Mutations in a minibinder directed at a Eubacterium adenosyl cobinamide kinase

A surface that combines glycine-containing loops with strands bearing isoleucine and valine poses two chemical problems at once. Polar groups that lose their water need new hydrogen-bond partners, while nonpolar groups must be covered without being crowded. The site examined here, on adenosyl cobinamide kinase/adenosyl cobinamide phosphate guanylyltransferase from Eubacterium, was of this kind. Nothing was assayed; all structures and effects on binding were computed predictions.

Target sequence: MLKLFIGGNSQGHNDLAIKAYNGIIADGKEDSIESIENADVIVNYHEFVRKIMENGKDPLEFSQNINAKAVACDEVGCGVVPMDKKQILYREAVGRSCCILAERAERVTRVICGIGVIIK

Starting sequence of the 70-residue helical binder: SEEAREEVEALVQQGLDFIARNIEKGVIPEAEREERLRELRGALEAALAVARQRGDEELAEALDDFLRSN

Predicted starting complex, target first:
Amino acid sequence: MLKLFIGGNSQGHNDLAIKAYNGIIADGKEDSIESIENADVIVNYHEFVRKIMENGKDPLEFSQNINAKAVACDEVGCGVVPMDKKQILYREAVGRSCCILAERAERVTRVICGIGVIIK
Amino acid sequence: SEEAREEVEALVQQGLDFIARNIEKGVIPEAEREERLRELRGALEAALAVARQRGDEELAEALDDFLRSN
């Protein structure tokens, strides 16, 4: 079952996701869509969302169907509101994708300064 | 309870170690140390809120005692 780790940038949630499951790790920022789809652990999921959108595909559909056991995703949308429509759509897509993952997850952990607080 | 106090002390040390390691690695600038410590306090406040919501009164009391004392 899926364990979701969320946090602001650089709060340590990627590391906690890696520790949560011993398997194939993919990075949403650096790896291909195919590699990410086949991974057991996905870090930087918000960048996977970006990659899917840049490929002209629906990140919500991917979020409903991934088989990873642990996922780490940044909380994008905190801070100053961007002026660019593309960035607004991206922030919305990440938020909706995280909602889908959170609904599927058996556990959701919010990570702040390396501290995991289980919220589900 | 003593177990709850030990858990809180472990959480605090975990956060302090995280900040120290990331400053040492250059991931966090030294100038931001104070801001990161304020974030750590915020994390403990979040943990307190969750403990209260779940009815874990021993952990909530330990967190509250720590936050009031520091």
């Amino acid at each position: 079952m899926l364990k979701l780790f969320i946090g602001g940038n650089s709060q340590g949630h990627n590391d906690l996701a890696i520790k949560a499951y011993n398997g194939i790790i993919a990075d949403g920022k650096e790896d291909s869509i195919e590699s990410i789809e086949n991974a057991d652990v996905i870090v930087n999921y918000h960048e996977f969302v970006r990659k899917i959108m840049e490929n002209g595909k629906d990140p919500l559909e991917f979020s409903q169907n991934i088989n990873a056991k642990a996922v780490a995703c940044d909380e994008v949308g905190c801070g100053v509101v961007p002026m660019d429509k593309k960035q607004i759509l991206y922030r919305e897509a990440v938020g909706r994708s995280c909602c889908i993952l959170a609904e599927r997850a058996e556990r959701v952990t919010r990570v702040i300064c390396g501290i995991g607080v289980i919220i589900k | 309870s003593e177990e709850a106090r030990e858990e809180v002390e472990a959480l605090v040390q975990q956060g302090l170690d995280f900040i120290a390691r990331n400053i040492e690695k250059g991931v966090i600038p030294e100038a931001e140390r104070e801001e990161r410590l304020r974030e750590l306090r915020g994390a403990l406040e979040a943990a307190l809120a969750v403990a209260r919501q779940r009815g874990d009164e021993e952990l909530a009391e330990a967190l509250d005692d720590f936050l009031r004392s520091n």

Each trial was compared with the parent sequence, meaning the best design up to that point. Target residues are labeled as such, and all other residues and all mutations belong to the binder.

1. F18Y/R36W changed F18 in helix 1, which lay against target Q11, G12, C113 and G114, and R36 in helix 2, which grazed target C113. The pair was predicted to be about neutral for binding and was not retained. Y18 kept the ring's contacts and added hydrogen bonds to the backbone of target S10 and G12, while W36 covered target S10, Q11 and C113. The added contacts brought no clear benefit, perhaps because burying polar groups offset them.

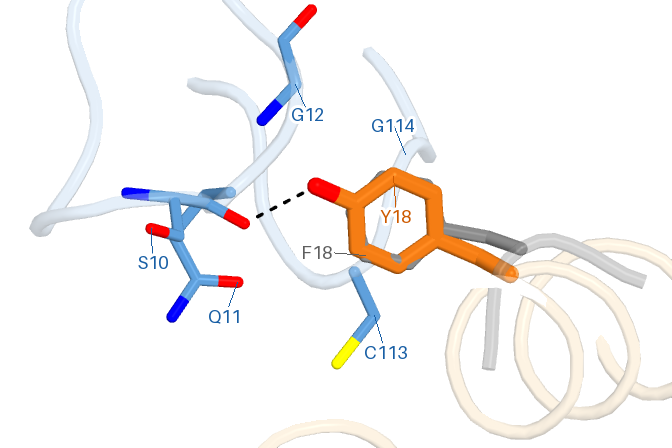
F18Y, with the old side chain in gray, the new one in orange, and target S10, Q11, G12, C113 and G114 in blue. These views use one predicted model apiece and draw its polar contacts as dashes; only those that persist from model to model count as bonds in the text.

2. E35V/A46M changed two helix 2 residues that had no persistent target contact. Applied to the parent sequence, it was predicted to favor binding strongly, and both mutations were carried forward. M46 reached target R110, I112 and V117, whereas V35 remained out of contact. The long, flexible methionine probably covered strand surface that alanine could not reach, although this trial did not separate the mutations.

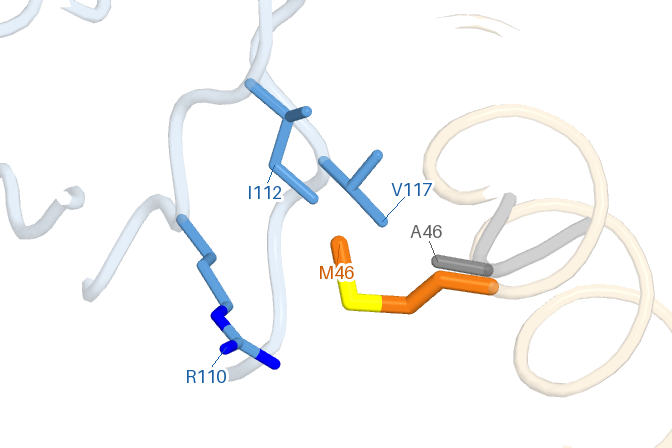
A46M beside target R110, I112 and V117.

3. Q14S/F18Y altered Q14, which hydrogen-bonded to the backbone of target G114, and F18, which rested on target Q11, G12, C113 and G114. With this pair included, the binder was expected to underperform the parent sequence by a wide margin, and the pair was dropped. The variant could not be placed reliably on the target. Serine may have been too short to replace glutamine, but a cost from tyrosine could not be excluded.

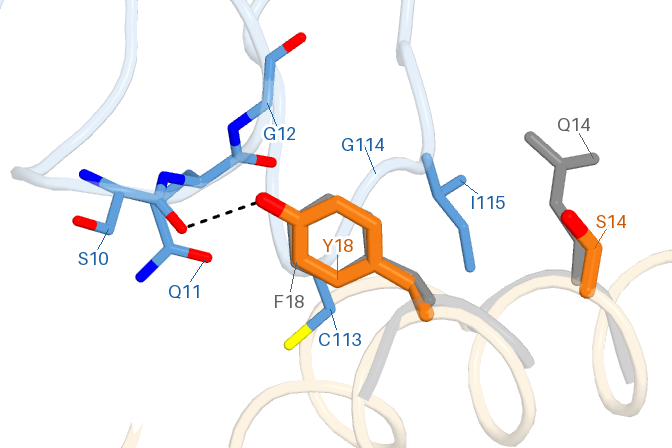
Q14S and F18Y with target S10 to G12 and C113 to I115.

4. A47L/F66Y changed A47 in helix 2, which contacted target V117, and F66 in helix 3, which had no lasting target contact. When placed in the parent sequence, the pair shifted predicted binding favorably, and it was adopted. L47 still met target V117, V50 lost its packing against that residue, and Y66 stayed outside the interface. Leucine plausibly covered the valine more fully, though an indirect effect of Y66 remained possible.

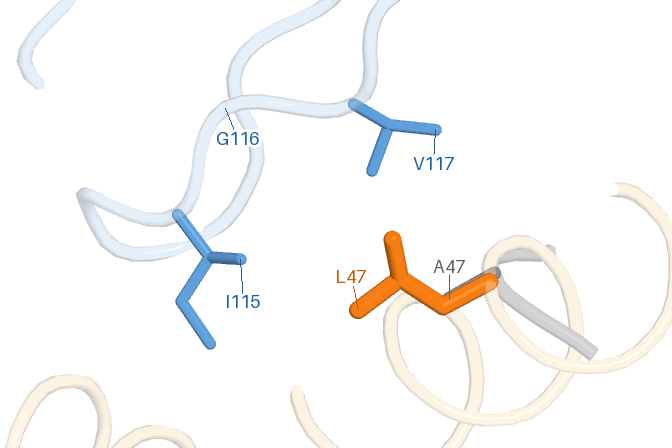
A47L near target I115, G116 and V117.

5. Q14A/V35A shortened Q14, the partner of the target G114 backbone, and V35, which had no regular partner on the target. This variant was predicted to be a weaker binder than the parent sequence and was set aside. Neither alanine maintained contact with the target. Loss of the glutamine hydrogen bond was the simplest explanation, although V35A was not tested alone.

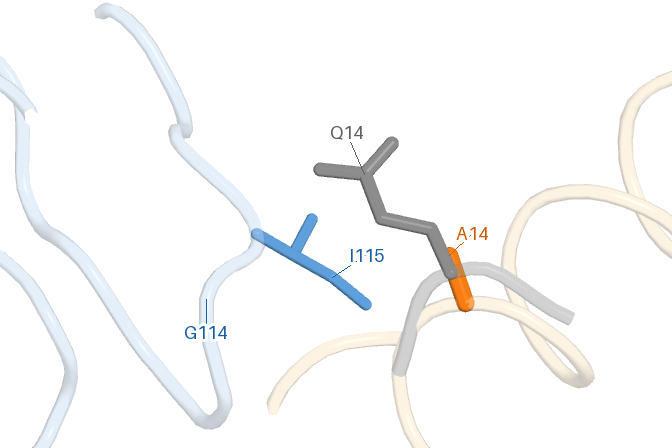
Q14A beside target G114 and I115.

6. I19Q/E39D replaced I19 in helix 1, which rested against target C113, and E39 in helix 2, which hydrogen-bonded to target Q11. When the pair was modeled, the complex was greatly destabilized, so the parent sequence stood. Q19 still touched target C113, but D39 only skimmed target Q11, I112 and C113, and L40 lost its contact with target C113. N22 gained a hydrogen bond to the target S10 backbone, and V50 regained target V117. The shorter acid, the polar replacement for isoleucine, or both probably outweighed these gains.

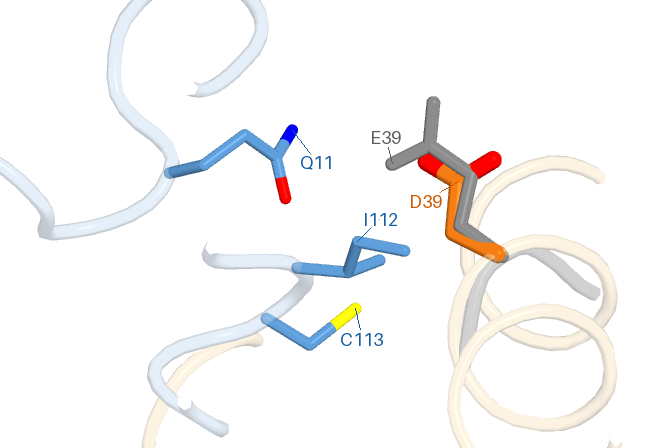
E39D with target Q11, I112 and C113.

7. F18Q/I19V changed neighbors in helix 1, with F18 spanning both target loops and I19 adjoining target C113. The pair was computed to be highly unfavorable for binding and was rejected. No dependable binding geometry emerged. A flexible amide was probably a poor substitute for a flat aromatic ring, and the smaller valine may have added to the loss.

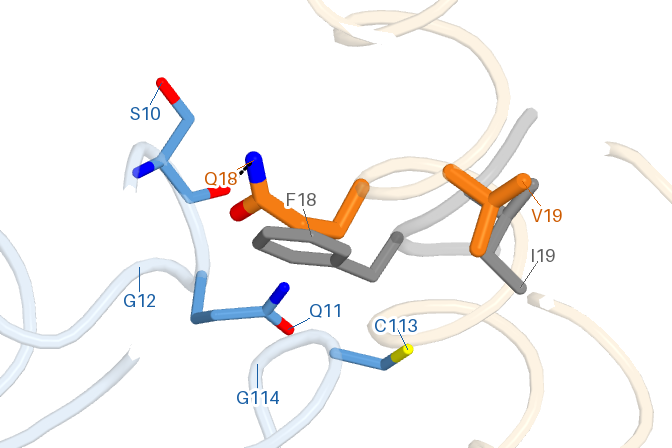
F18Q and I19V with target S10 to G12, C113 and G114.

8. E34A removed a helix 2 carboxylate that made no sustained target contact. Applied to the parent sequence, it was essentially binding-neutral in the prediction and was not kept. A34 was likewise out of contact, suggesting that the charge at this position mattered little to the interface.

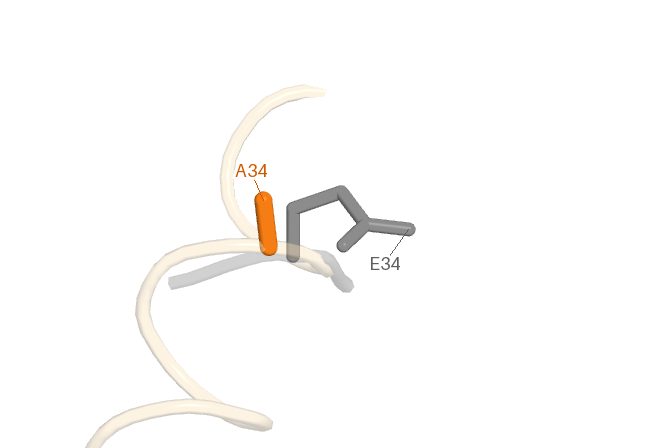
E34A, with no target residue near enough to be drawn.

9. Q14R/M46A replaced Q14, bonded to the target G114 backbone, and M46, which lay across target R110, I112 and V117. With both mutations present, the binder was expected to fall short of the parent sequence, which was retained. R14 found no stable partner, and A46 reached only target V117. Both the missing hydrogen bond and the reduced strand coverage could have contributed.

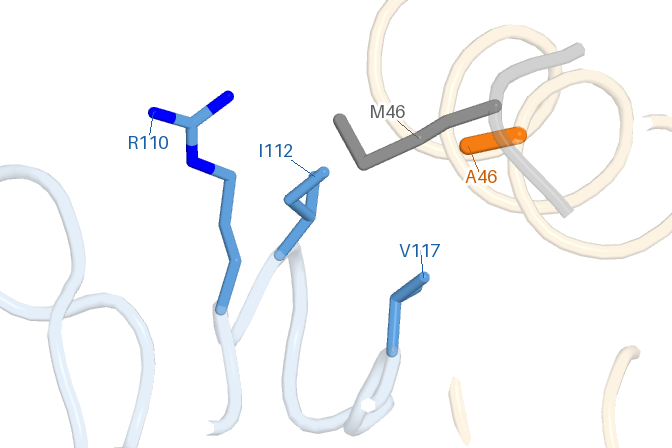
M46A beside target R110, I112 and V117.

10. F18Q/R54V changed F18, seated on target Q11, G12, C113 and G114, and R54 in helix 2, which hydrogen-bonded to the target I118 backbone. Placed in the parent sequence, the pair shifted predicted binding very unfavorably and was discarded. The binder's position was too uncertain to assign contacts. As in trial 7, removal of the ring was a plausible cause, here perhaps compounded by valine's lack of a side-chain hydrogen-bond donor.

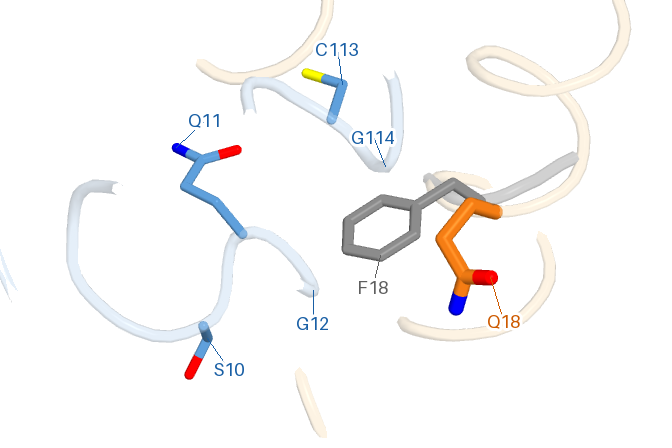
F18Q, superimposed on the parent's pose, with target S10 to G12, C113 and G114.

11. E39R/M46R substituted E39, the hydrogen-bond partner of target Q11, and M46, which covered target R110, I112 and V117. The variant was predicted to be a much weaker binder than the parent sequence and was not pursued. Its orientation on the target was unresolved. Positive charge near target R110 and its aliphatic neighbors may have been costly, as may the exchange of an acceptor for a donor at position 39.

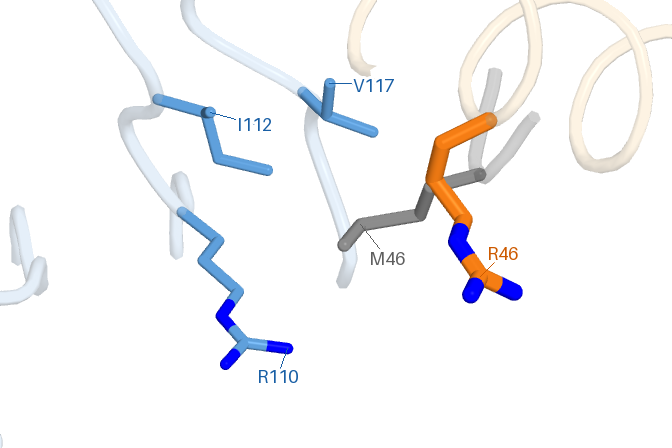
M46R with target R110, I112 and V117.

12. R54L replaced the arginine that bonded to the backbone of target I118. When this mutation was modeled, the complex was destabilized, and arginine was kept. L54 made no consistent target contact. Because the mutation stood alone, the loss could be assigned to position 54, most likely to the polar contact that leucine could not supply.

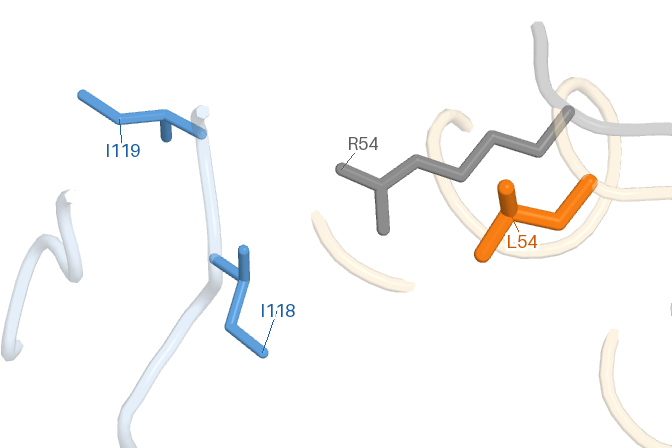
R54L near target I118 and I119.

13. L11F/L40E changed L11 in helix 1, which lightly brushed target I115, and L40 in helix 2, which sat against target C113. The pair was predicted to be strongly unfavorable for binding and was dropped. No trustworthy arrangement of the complex was obtained. Burying a carboxylate beside the cysteine was a likely penalty, although the bulkier F11 might also have interfered.

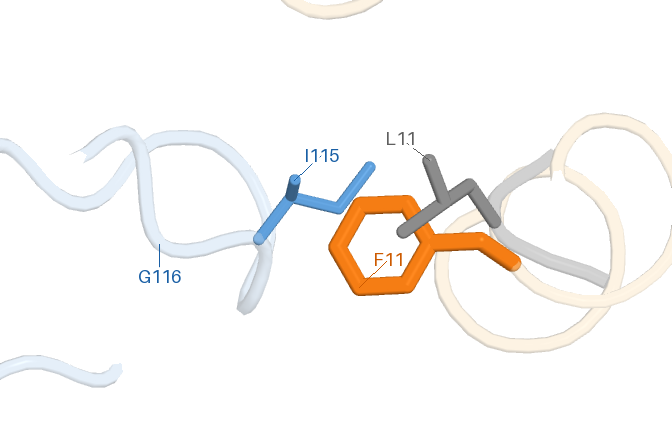
L11F, superimposed on the parent's pose, with target I115 and G116.

14. G15S/L40Q altered G15 in helix 1, in marginal contact with target C113 and I115, and L40, which leaned on target C113. Applied to the parent sequence, the pair was computed to disfavor binding and was not adopted. S15 hydrogen-bonded to the target C113 backbone and, along with L11, A43 and L44, pressed against target I115. However, Q40 only grazed target C113 and I115, and Q14 lost its bond to target G114. The new contacts apparently did not repay the disturbance of existing ones.

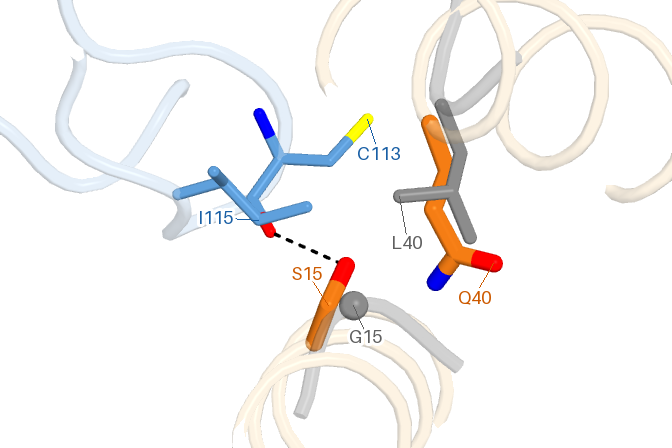
G15S and L40Q beside target C113 and I115.

15. F18Y/R36A changed F18, lying over target Q11, G12, C113 and G114, and R36, loosely touching target N9, Q11 and C113. With this pair included, the binder was expected to trail far behind the parent sequence, which stayed in place. No reliable binding mode was found. Tyrosine had been tolerated alongside W36 in the starting sequence, so a large residue at position 36 may have mattered, although the weak contacts of R36 did not explain so great a loss.

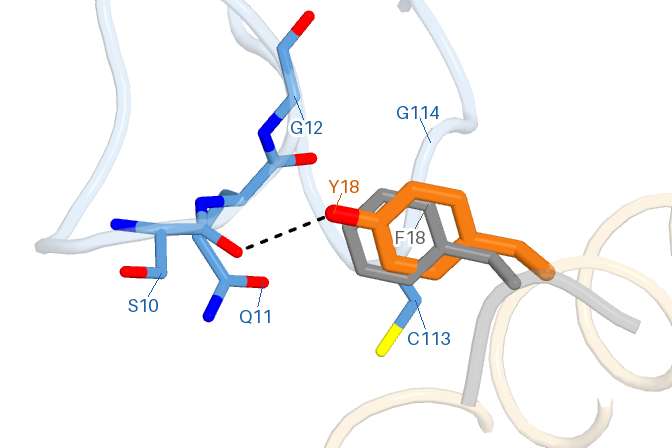
F18Y with target S10 to G12, C113 and G114.

16. V50Q replaced a helix 2 valine that only brushed target V117 and I118. When placed in the parent sequence, it shifted predicted binding favorably and was carried forward. Q50 hydrogen-bonded to the target I118 backbone, and farther along the interface R36 gained bonds to the backbone of target N9 and S10. Glutamine's reach and amide group probably suited the exposed strand backbone, and the distant change suggested a small adjustment of the whole helix.

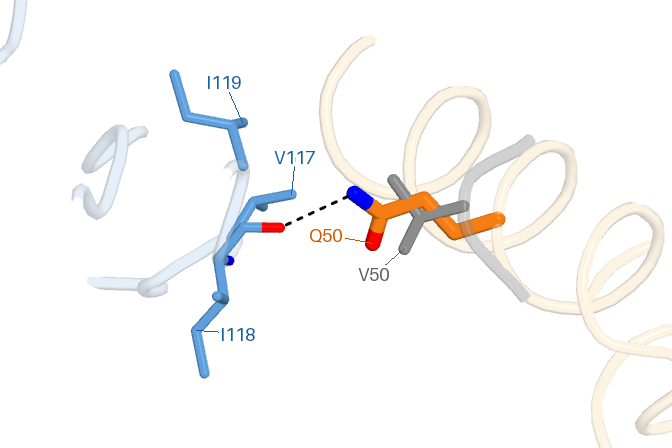
V50Q near target V117, I118 and I119.

17. R36Y/L47E changed R36, now bonded to the backbone of target N9 and S10, and L47, which covered target V117. The variant was predicted to be a far weaker binder than the parent sequence and was rejected. Y36 lay against target C113 without those hydrogen bonds, E47 scarcely reached target V117, and L11 gained contact with target I115. Lost loop bonding and a charge beside the valine were both plausible causes.

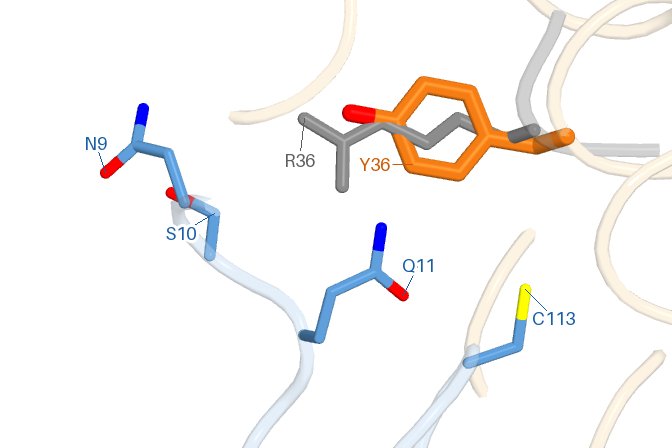
R36Y with target N9, S10, Q11 and C113.

18. V27L/R36P changed V27, a loop residue in slight contact with target S10, and R36, the partner of the target N9 and S10 backbone. When the pair was modeled, the complex was severely destabilized, and neither mutation was kept. L27 had no lasting contact, and P36 merely skimmed target C113. E39 lost target Q11 and L40 lost target C113, although L11 gained target I115 and N22 bonded to the target S10 backbone. Proline may have distorted helix 2 besides removing arginine's hydrogen bonds.

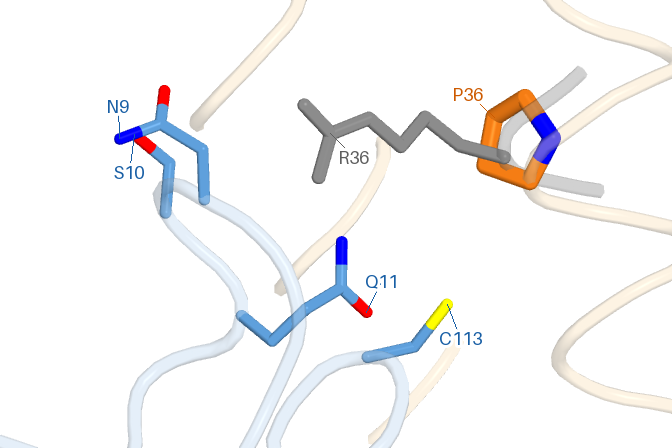
R36P with target N9, S10, Q11 and C113.

The best design overall came from trial 16 and carried E35V/A46M/A47L/V50Q/F66Y. It was predicted to bind far better than the starting sequence, and its interface was modeled with confidence.

Final sequence: SEEAREEVEALVQQGLDFIARNIEKGVIPEAEREVRLRELRGALEMLLAQARQRGDEELAEALDDYLRSN

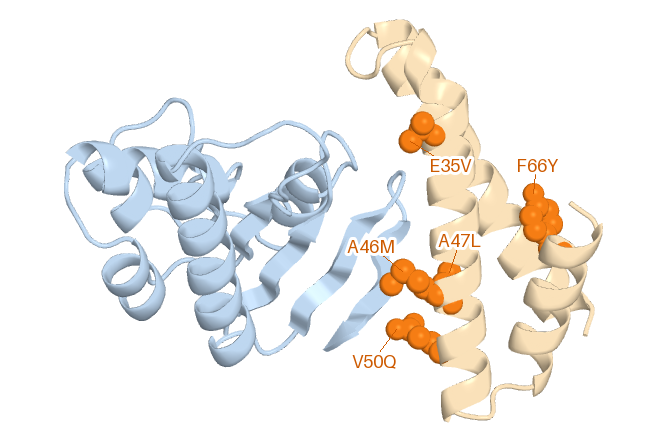
The whole final complex, with the target in pale blue, the binder in pale orange, and side chains that differ from the start as orange spheres.

Along the target strands, the predictions favored nonpolar coverage flanked by backbone hydrogen bonding. In the final model, A43 met target I112, the larger hydrophobic M46 and L47 met target V117, and the Q50 amide bonded to the target I118 backbone. Of the retained mutations, only V50Q was tested alone, and V35 and Y66 had no evident interface role. Arginine was preferred to leucine at position 54 before Q50 was introduced, although its hydrogen bond was not among the final contacts.

At the target loops, the predictions favored an aromatic ring at position 18, aliphatic I19 and L40 around target C113, and polar side chains long enough to reach their partners: Q14 to the target G114 backbone, R36 to the target N9 and S10 backbone, and E39 to target Q11. They argued against charge at positions 40, 46 and 47, glutamine at 18, 19 or 40, shorter residues at 14, 36 or 39, and proline within helix 2. These cautions came from paired mutations and so remained inferences for any single position. Extra contacts alone were no assurance of better predicted binding, particularly when established ones were lost.